The residue to look at first here is a tryptophan. It sits on a loop of the target, right behind two prolines, and together they make a greasy, rigid patch that a binder can lean on. The target is a cytochrome c domain-containing protein from Pseudomonadota, and the sequence may be just one domain of it. Cytochrome c domains typically hold a heme through a CxxCH motif, which you can spot in the sequence.

Target sequence: MGFTTRLRPLTVSLLLFSATAIQAEIPSPDSDESIAKGSELYMHFCTECHGKDGRALMDVISDATDLTDPDVYYNGSTREDIYRSISDGAGVGMPPWKTQLSDEQDIWHLVNFIRSLWTEEQRSAQ

The binder is a 65-residue minibinder, and this is where it starts: MSEFLRRIDALIEEYSKLLPPERAARTADFAREMARRFARAADPNSPELFQRMKRILAPLFDPNR

The two are predicted to dock like this:
């Protein structure tokens, strides 16, 4: 009768190097902070053509887009499409805003605000 | 048409004095482009068009922005 079991633990310190991918600087679509920043920019620059509610006023600028209806956007209604329309211009009356909104984050904040005017179904479909 | 664009150009010159020269030049170019687009898309004789353009331009020329 004699039980001697010797376990030698081999401690292998495996250094796991996780490659952390730096995420794009694009604000989250659902970020309340981004939508609030977009709302502020919208109230300063956009309401004279698109209205406070985004539905567009029809009496002076007839081609301003109704922003509440993603199906009527001249260049499409993906986030990237809306970004390009703000940055580079759209239709006859929408000028290229990139020289006035040179911080790309500000254009993305506007994109997130504009999408917040949609129903949840409309946002899910895009 | 030339009256609307002339009034807007005078307004842009006045507002440009509020900004540093490089920003004033970029903002003035943008404002003139917008005014030309408005003149093509709206009734250029509308008194409302000038007042609306003035409201659009004012925040662009805000030196605190």
């Amino acid at each position: 009768m004699g039980f001697t079991t010797r376990l030698r633990p081999l401690t292998v310190s495996l250094l796991l190097f996780s490659a952390t991918a730096i995420q794009a600087e694009i604000p989250s679509p659902d970020s309340d902070e981004s939508i609030a920043k977009g709302s502020e920019l919208y109230m300063h620059f956009c309401t004279e053509c698109h209205g406070k509610d985004g539905r567009a006023l029809m009496d002076v600028i007839s081609d301003a887009t109704d922003l509440t209806d993603p199906d009527v956007y001249y260049n499409g209604s993906t986030r990237e499409d809306i970004y390009r329309s703000i940055s580079d211009g759209a239709g006859v009356g929408m000028p290229p805003w990139k020289t006035q909104l040179s911080d790309e984050q500000d254009i993305w904040h506007l994109v997130n605000f504009i999408r917040s005017l949609w129903t949840e179904e409309q946002r899910s479909a895009q | 048409m030339s009256e609307f664009l002339r009034r807007i150009d005078a307004l842009i010159e006045e507002y440009s004095k509020l900004l540093p020269p490089e920003r004033a030049a970029r903002t003035a170019d943008f404002a003139r482009e917008m005014a030309r687009r408005f003149a093509r898309a709206a009734d250029p004789n509308s008194p409302e068009l000038f007042q609306r353009m003035k409201r659009i331009l004012a925040p662009l020329f805000d030196p605190n922005r």

That tryptophan is W97 of the target, with P95 and P96 before it and Q100 just after. The other side of the site is F45 and E48 on the target, plus a loop running through D59, V60 and I61. In the starting model, helix 2 of the binder covers the proline-tryptophan patch with F30, M34 and R37, while helix 3 covers F45 and E48 with R52, R55, I56, P59 and L60. Keep in mind that all of this, structures and effects alike, is computed by a structure prediction model, and no experiment has confirmed any of it.

Each candidate below is one substitution on the baseline, meaning the best design so far.

Start with F30M. F30 is on helix 2 of the binder and lies against P95, P96, W97 and Q100 of the target. Relative to the baseline, F30M is predicted to bind about the same. The new M30 still covers P95, W97 and Q100 but loses P96, and the nearby binder residue R37 gives up some packing on G93 and P95. The likely reason is that methionine is also long and greasy, so it fills most of the same space. The baseline stays as it was.

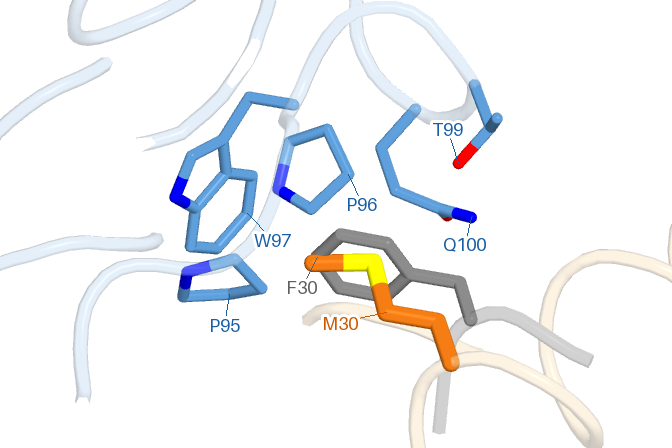
F30M on the binder, with the old side chain in gray, the new one in orange and target residues P95, P96, W97, T99 and Q100 in blue. The close-ups each come from a single predicted structure, whose polar contacts are dashed; the text goes by what most predictions agree on, which may be fewer bonds.

Next is E48D, on helix 3 of the binder (not to be confused with the target's own E48). The old glutamate only grazes V60 of the target. E48D seems to leave affinity intact, as far as the model can predict. D48 has no lasting contact with the target, though the backbone of the binder's D43 picks up an H-bond with the backbone of V60. The old side chain was contributing little, so shortening it probably costs little. The baseline is unchanged.

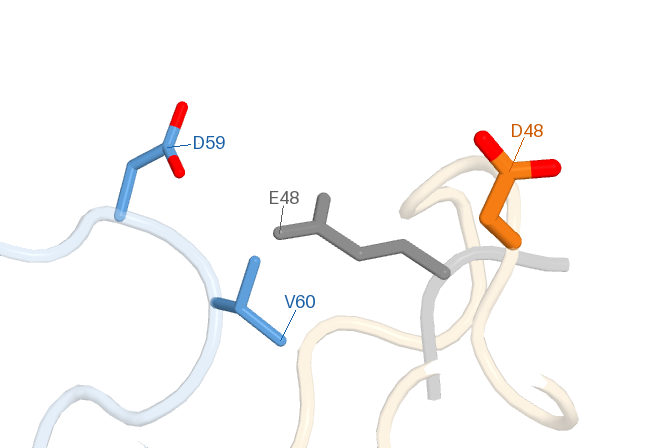
E48D on the binder, shown with target residues D59 and V60.

Then R65A, at the very end of the binder chain. R65 packs on F45 of the target and H-bonds to the backbone of Q100. The R65A variant, set against the baseline, is predicted to be an equivalent binder of the target. A65 touches nothing steadily, while L49 of the binder now packs on I61. My guess is that a charged side chain on a loose chain end adds little here, even when the model draws contacts for it. The baseline carries on without this change.

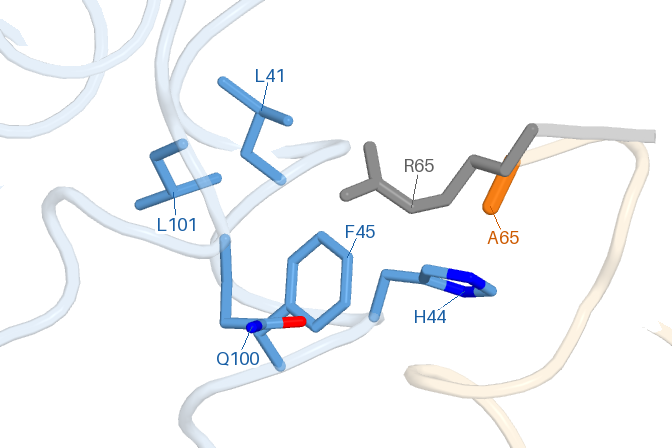
R65A on the binder, shown with target residues L41, H44, F45, Q100 and L101.

L60F is on helix 3 of the binder, where L60 packs on F45, W97 and Q100 of the target. Basically, L60F is predicted to push binding downward, and by a lot. The model no longer settles on a trustworthy placement for the complex, so there are no new contacts to read. One plausible explanation is size: a phenylalanine is bulkier than a leucine and may not fit between F45 and W97. The baseline keeps L60.

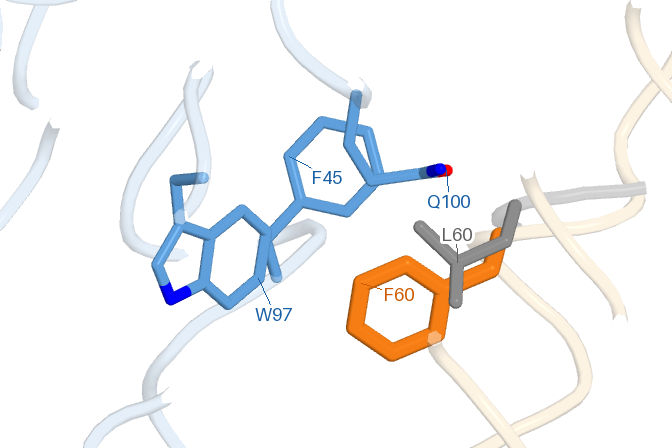
L60F on the binder, shown with target residues F45, W97 and Q100.

T27V is back on helix 2 of the binder. T27 both packs on Q100 of the target and H-bonds to it. Predicted affinity for the target after T27V: reduced. V27 is about the same size but can't H-bond through its side chain, and it only skims Q100. The binder's R65 also loses its H-bond to the Q100 backbone. The drop probably reflects a nonpolar side chain facing a polar one. The baseline keeps T27.

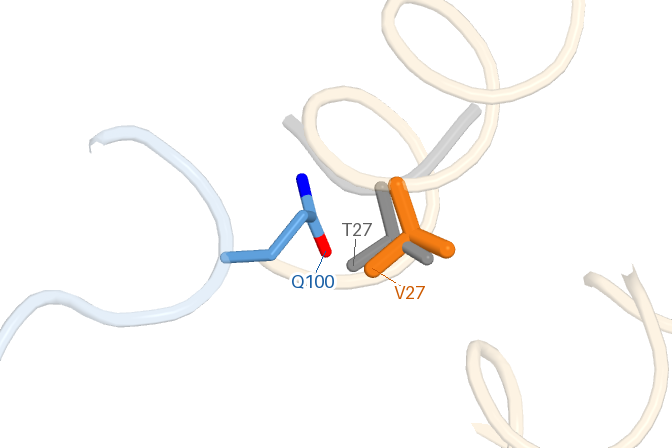
T27V on the binder, shown with target residue Q100.

R55M is on helix 3 of the binder, where R55 packs on the target's E48 and forms a salt bridge with it. Relative to the baseline, R55M is expected to bind about the same. M55 still packs on E48, but the salt bridge is gone, and so is the packing of the binder's L60 on Q100. It looks as though the charge pair isn't worth much at this spot, perhaps because the binder's R52 also pairs with E48. The baseline keeps R55.

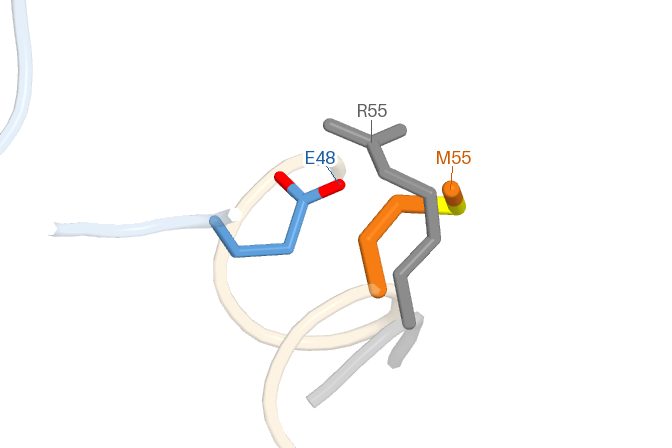
R55M on the binder, shown with target residue E48.

R55V puts a shorter side chain at that same helix 3 position, again replacing an arginine that packs on and pairs with the target's E48. R55V seems to leave affinity intact, by the model's prediction. V55 also keeps the packing on E48 without the salt bridge. Nearby, the binder's P59 shifts its packing from F45 to H44. With two uncharged side chains behaving alike, the position appears tolerant of losing its charge. The baseline is still the starting design.

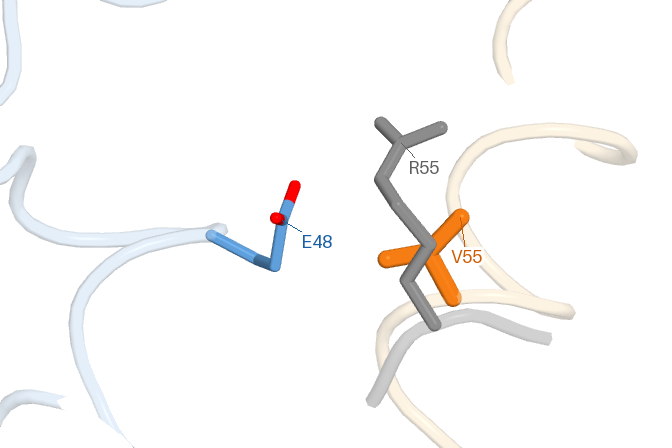
R55V on the binder, shown with target residue E48.

T27K returns to helix 2 of the binder, where T27 packs on and H-bonds to Q100 of the target. The T27K variant, set against the baseline, is predicted to be a weaker binder of the target. K27 keeps an H-bond to Q100 but loses the packing, and on helix 3 both P59 and L60 of the binder come away from F45. So an H-bond alone doesn't rescue this position; the longer, charged side chain probably sits less comfortably against Q100. T27 stays in the baseline.

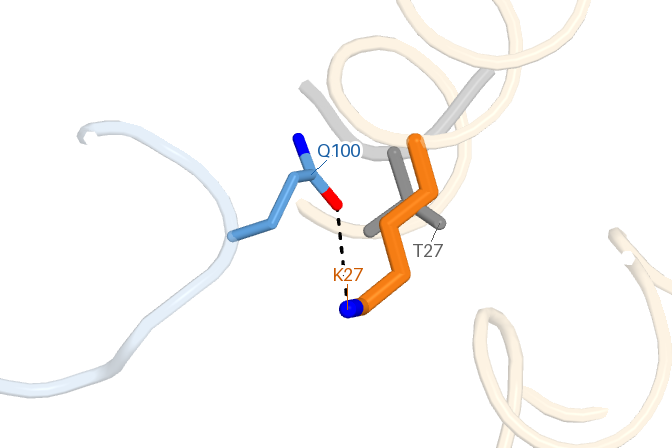
T27K on the binder, shown with target residue Q100.

F30V revisits the phenylalanine on helix 2 of the binder that covers P95, P96, W97 and Q100 of the target. Basically, F30V is predicted to push binding downward, and heavily. The model can't place the binder with any certainty, so the contacts are unreadable. Valine is greasy too, as methionine is, but it's much smaller. That suggests the patch around W97 needs bulk, not just a nonpolar side chain. The baseline keeps F30.

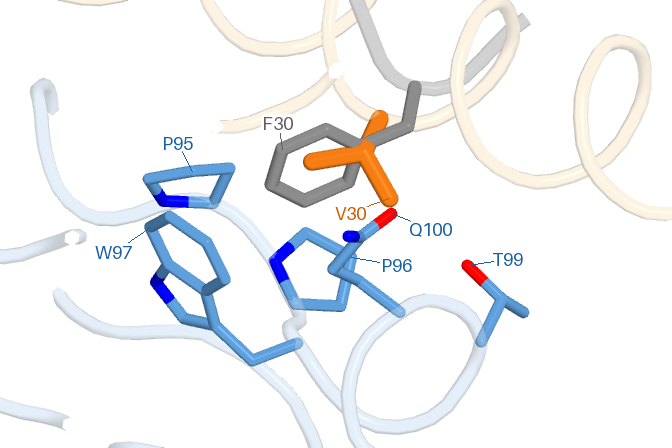
F30V on the binder, shown with target residues P95, P96, W97, T99 and Q100.

R52K is on helix 3 of the binder. R52 H-bonds to the backbone of the target's E48, packs on E48 and V60, and forms salt bridges with E48 and D59. Predicted affinity for the target after R52K: improved. K52 keeps the backbone H-bond and the E48 salt bridge, and it packs on V60 and I61, though the D59 salt bridge drops out in this model. The contacts only hint at why. Perhaps lysine keeps the needed positive charge while its greasy stem suits V60 and I61. R52K goes into the baseline.

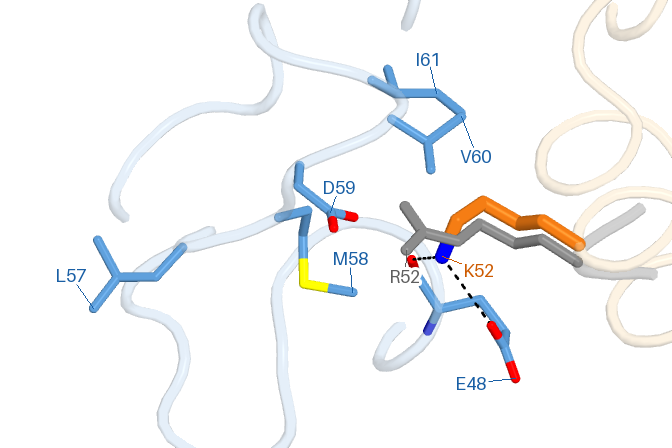
R52K on the binder, shown with target residues E48, L57, M58, D59, V60 and I61.

T27H, tried on the baseline with K52, again replaces the helix 2 threonine that packs on and H-bonds to Q100 of the target. Relative to the baseline, T27H is predicted to bind much worse. H27 keeps an H-bond to Q100 but not the packing, and on helix 3 the binder's P59 leaves F45 while L60 leaves W97. As with lysine, the side chain is polar but bigger than threonine, so size is the likely problem. The baseline keeps T27 along with K52.

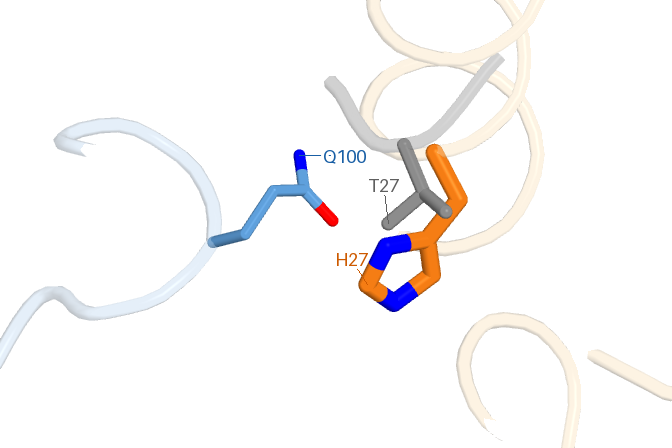
T27H on the binder, shown with target residue Q100.

P59I is near the end of helix 3 of the binder, where P59 packs on H44 and F45 of the target. P59I seems to enhance affinity, according to the prediction. I59 packs on the same two residues, so its own contacts don't explain the gain. Around it, A41 of the binder now packs on V92 and R65 H-bonds to Q100, while T27 loses its H-bond to Q100 and L60 loses its packing on F45 and Q100. A larger greasy side chain next to F45 may help, but that's a guess. P59I joins R52K in the baseline.

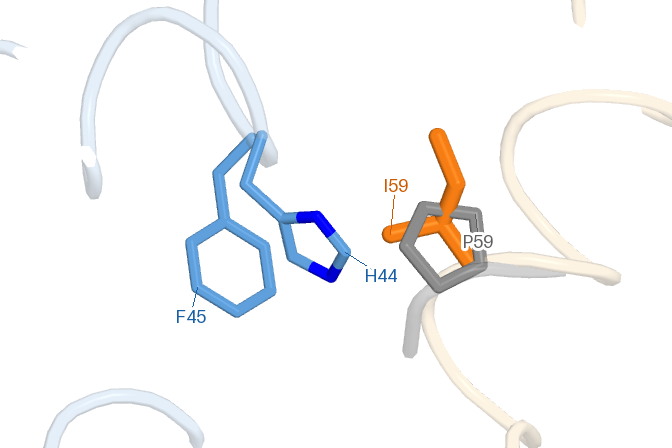
P59I on the binder, shown with target residues H44 and F45.

I56Y is one helical turn or so earlier on helix 3 of the binder, where I56 packs only on the target's E48. The I56Y variant, set against the baseline, is predicted to be a stronger binder of the target. Y56 packs on F45, E48 and W97, and its side chain H-bonds to the backbone of F45. Tyrosine brings an aromatic ring and a polar group together, which plausibly suits a spot between two target aromatics and an exposed backbone. The baseline now carries R52K+P59I+I56Y.

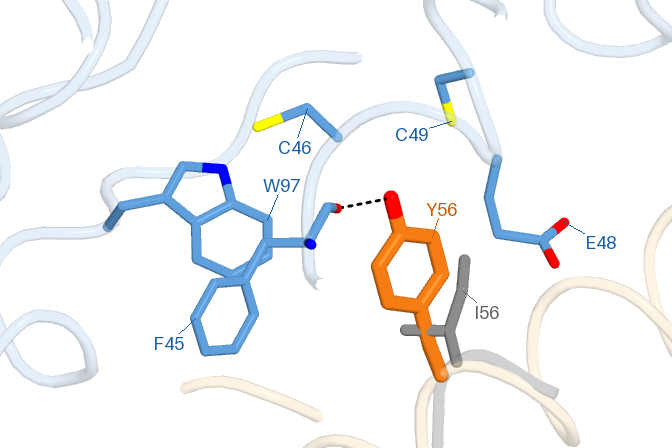
I56Y on the binder, shown with target residues F45, C46, E48, C49 and W97.

A41R is at the end of helix 2 of the binder, where the small A41 packs on I61 and V92 of the target. Basically, A41R is predicted to push binding downward by a wide margin. R41 gains a salt bridge with D63 and still packs on V92, but it loses I61, and the binder's A42, E48 and K52 all lose their packing on V60. The likely reason is that a large charged side chain crowds a snug, greasy spot, and one new salt bridge doesn't pay for it. The baseline keeps A41.

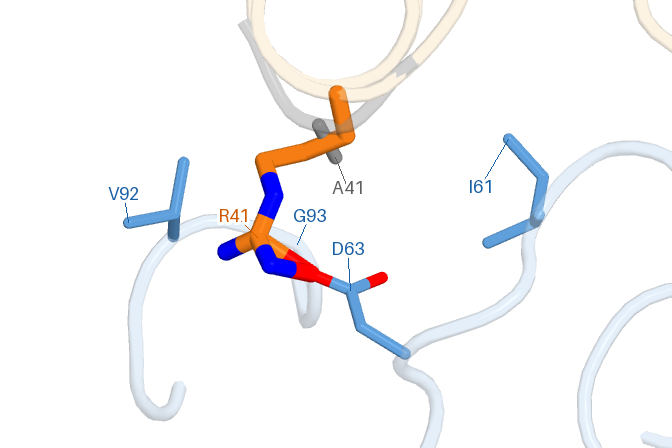
A41R on the binder, shown with target residues I61, D63, V92 and G93.

R40Q is right beside it on helix 2 of the binder, where R40 just brushes V92 of the target. Predicted affinity for the target after R40Q: unchanged. Q40 brushes V92 in the same way, and no other contact moves. The charge lost here was not paired with anything on the target, which fits the flat result. The baseline stays put.

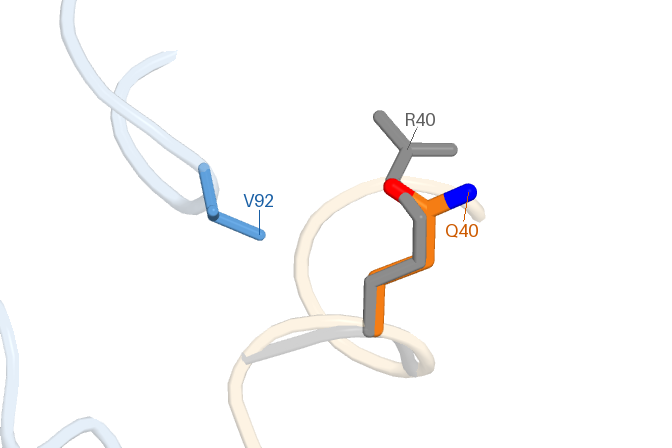
R40Q on the binder, shown with target residue V92.

R26K is near the start of helix 2 of the binder, where R26 has only faint contact with T99 and Q100 of the target. Relative to the baseline, R26K is expected to bind about the same. K26 has the same faint contact, and the one loss is the binder's E48 coming off V60. Swapping one positive side chain for another at the edge of the site probably changes little. R26 remains in the baseline.

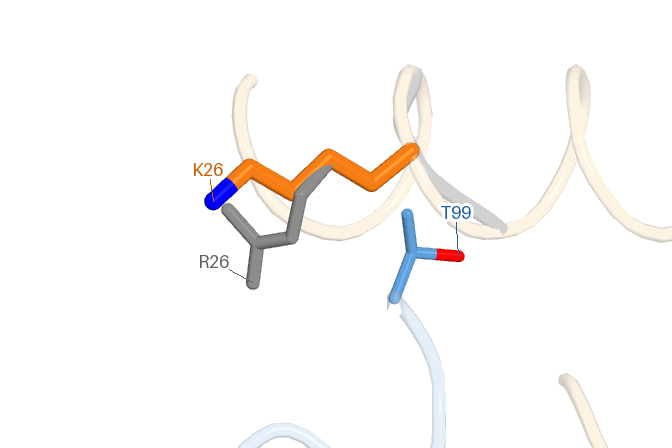
R26K on the binder, shown with target residue T99.

Q51E is on helix 3 of the binder, where Q51 has no steady contact with the target. Q51E seems to leave affinity intact in the prediction. E51 has no steady contact either, and nothing else at the interface shifts. A new negative charge this far from the target likely has nothing to act on. The baseline doesn't change.

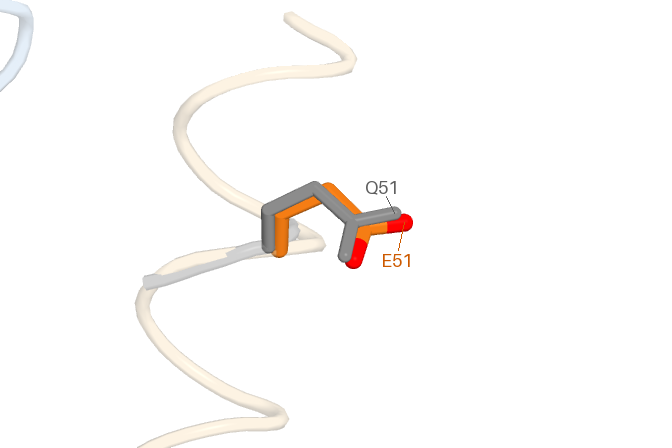
Q51E on the binder, with no target residue close enough to be drawn.

So the best design overall is the start plus R52K+P59I+I56Y, and its predicted gain over the start is large: MSEFLRRIDALIEEYSKLLPPERAARTADFAREMARRFARAADPNSPELFQKMKRYLAILFDPNR

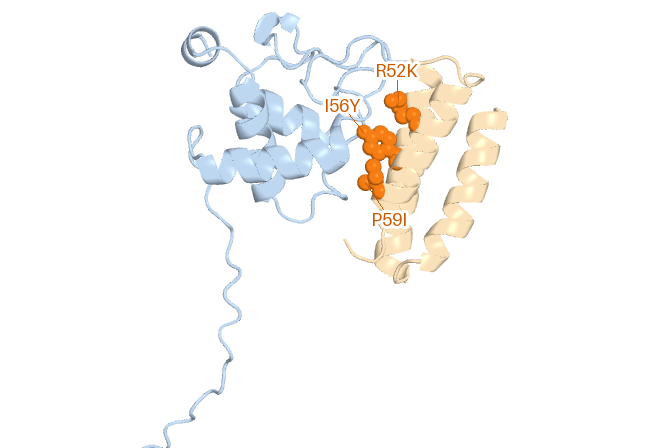
The whole final complex, with the target in pale blue, the binder in pale orange and the side chains that differ from the start as orange spheres.

What do the predictions favor against this target? Around W97, P95 and P96, they want a big greasy side chain at binder position 30: phenylalanine or methionine will do, valine won't. M34, R37 and F38 also look central, with R37 H-bonding to the backbone of G91, V92 and M94 in the final model, but no substitution tested them, so that rests on contacts alone.

On helix 3, position 56 favors tyrosine, which reaches F45 and W97 together. Position 59 favors isoleucine over proline, though the contacts don't really say why. Position 60 favors leucine, and phenylalanine there is predicted to be very costly. Position 52 wants a positive charge near the target's E48, with lysine ahead of arginine. Position 55 also faces E48 but tolerates methionine or valine, so a salt bridge in a model isn't automatically worth protecting.

Keep side chains small where helix 2 runs close to the target. Alanine at 41 fits against I61 and V92, and arginine there is predicted to do serious harm despite its new salt bridge. Threonine at 27 beats valine, lysine and histidine, so small and polar looks best next to Q100. Its H-bond can't be the whole story, since lysine and histidine keep one and the final model does without it. Finally, don't expect much from positions 26, 40 and 51 at the rim: the swaps tried there are predicted to change almost nothing.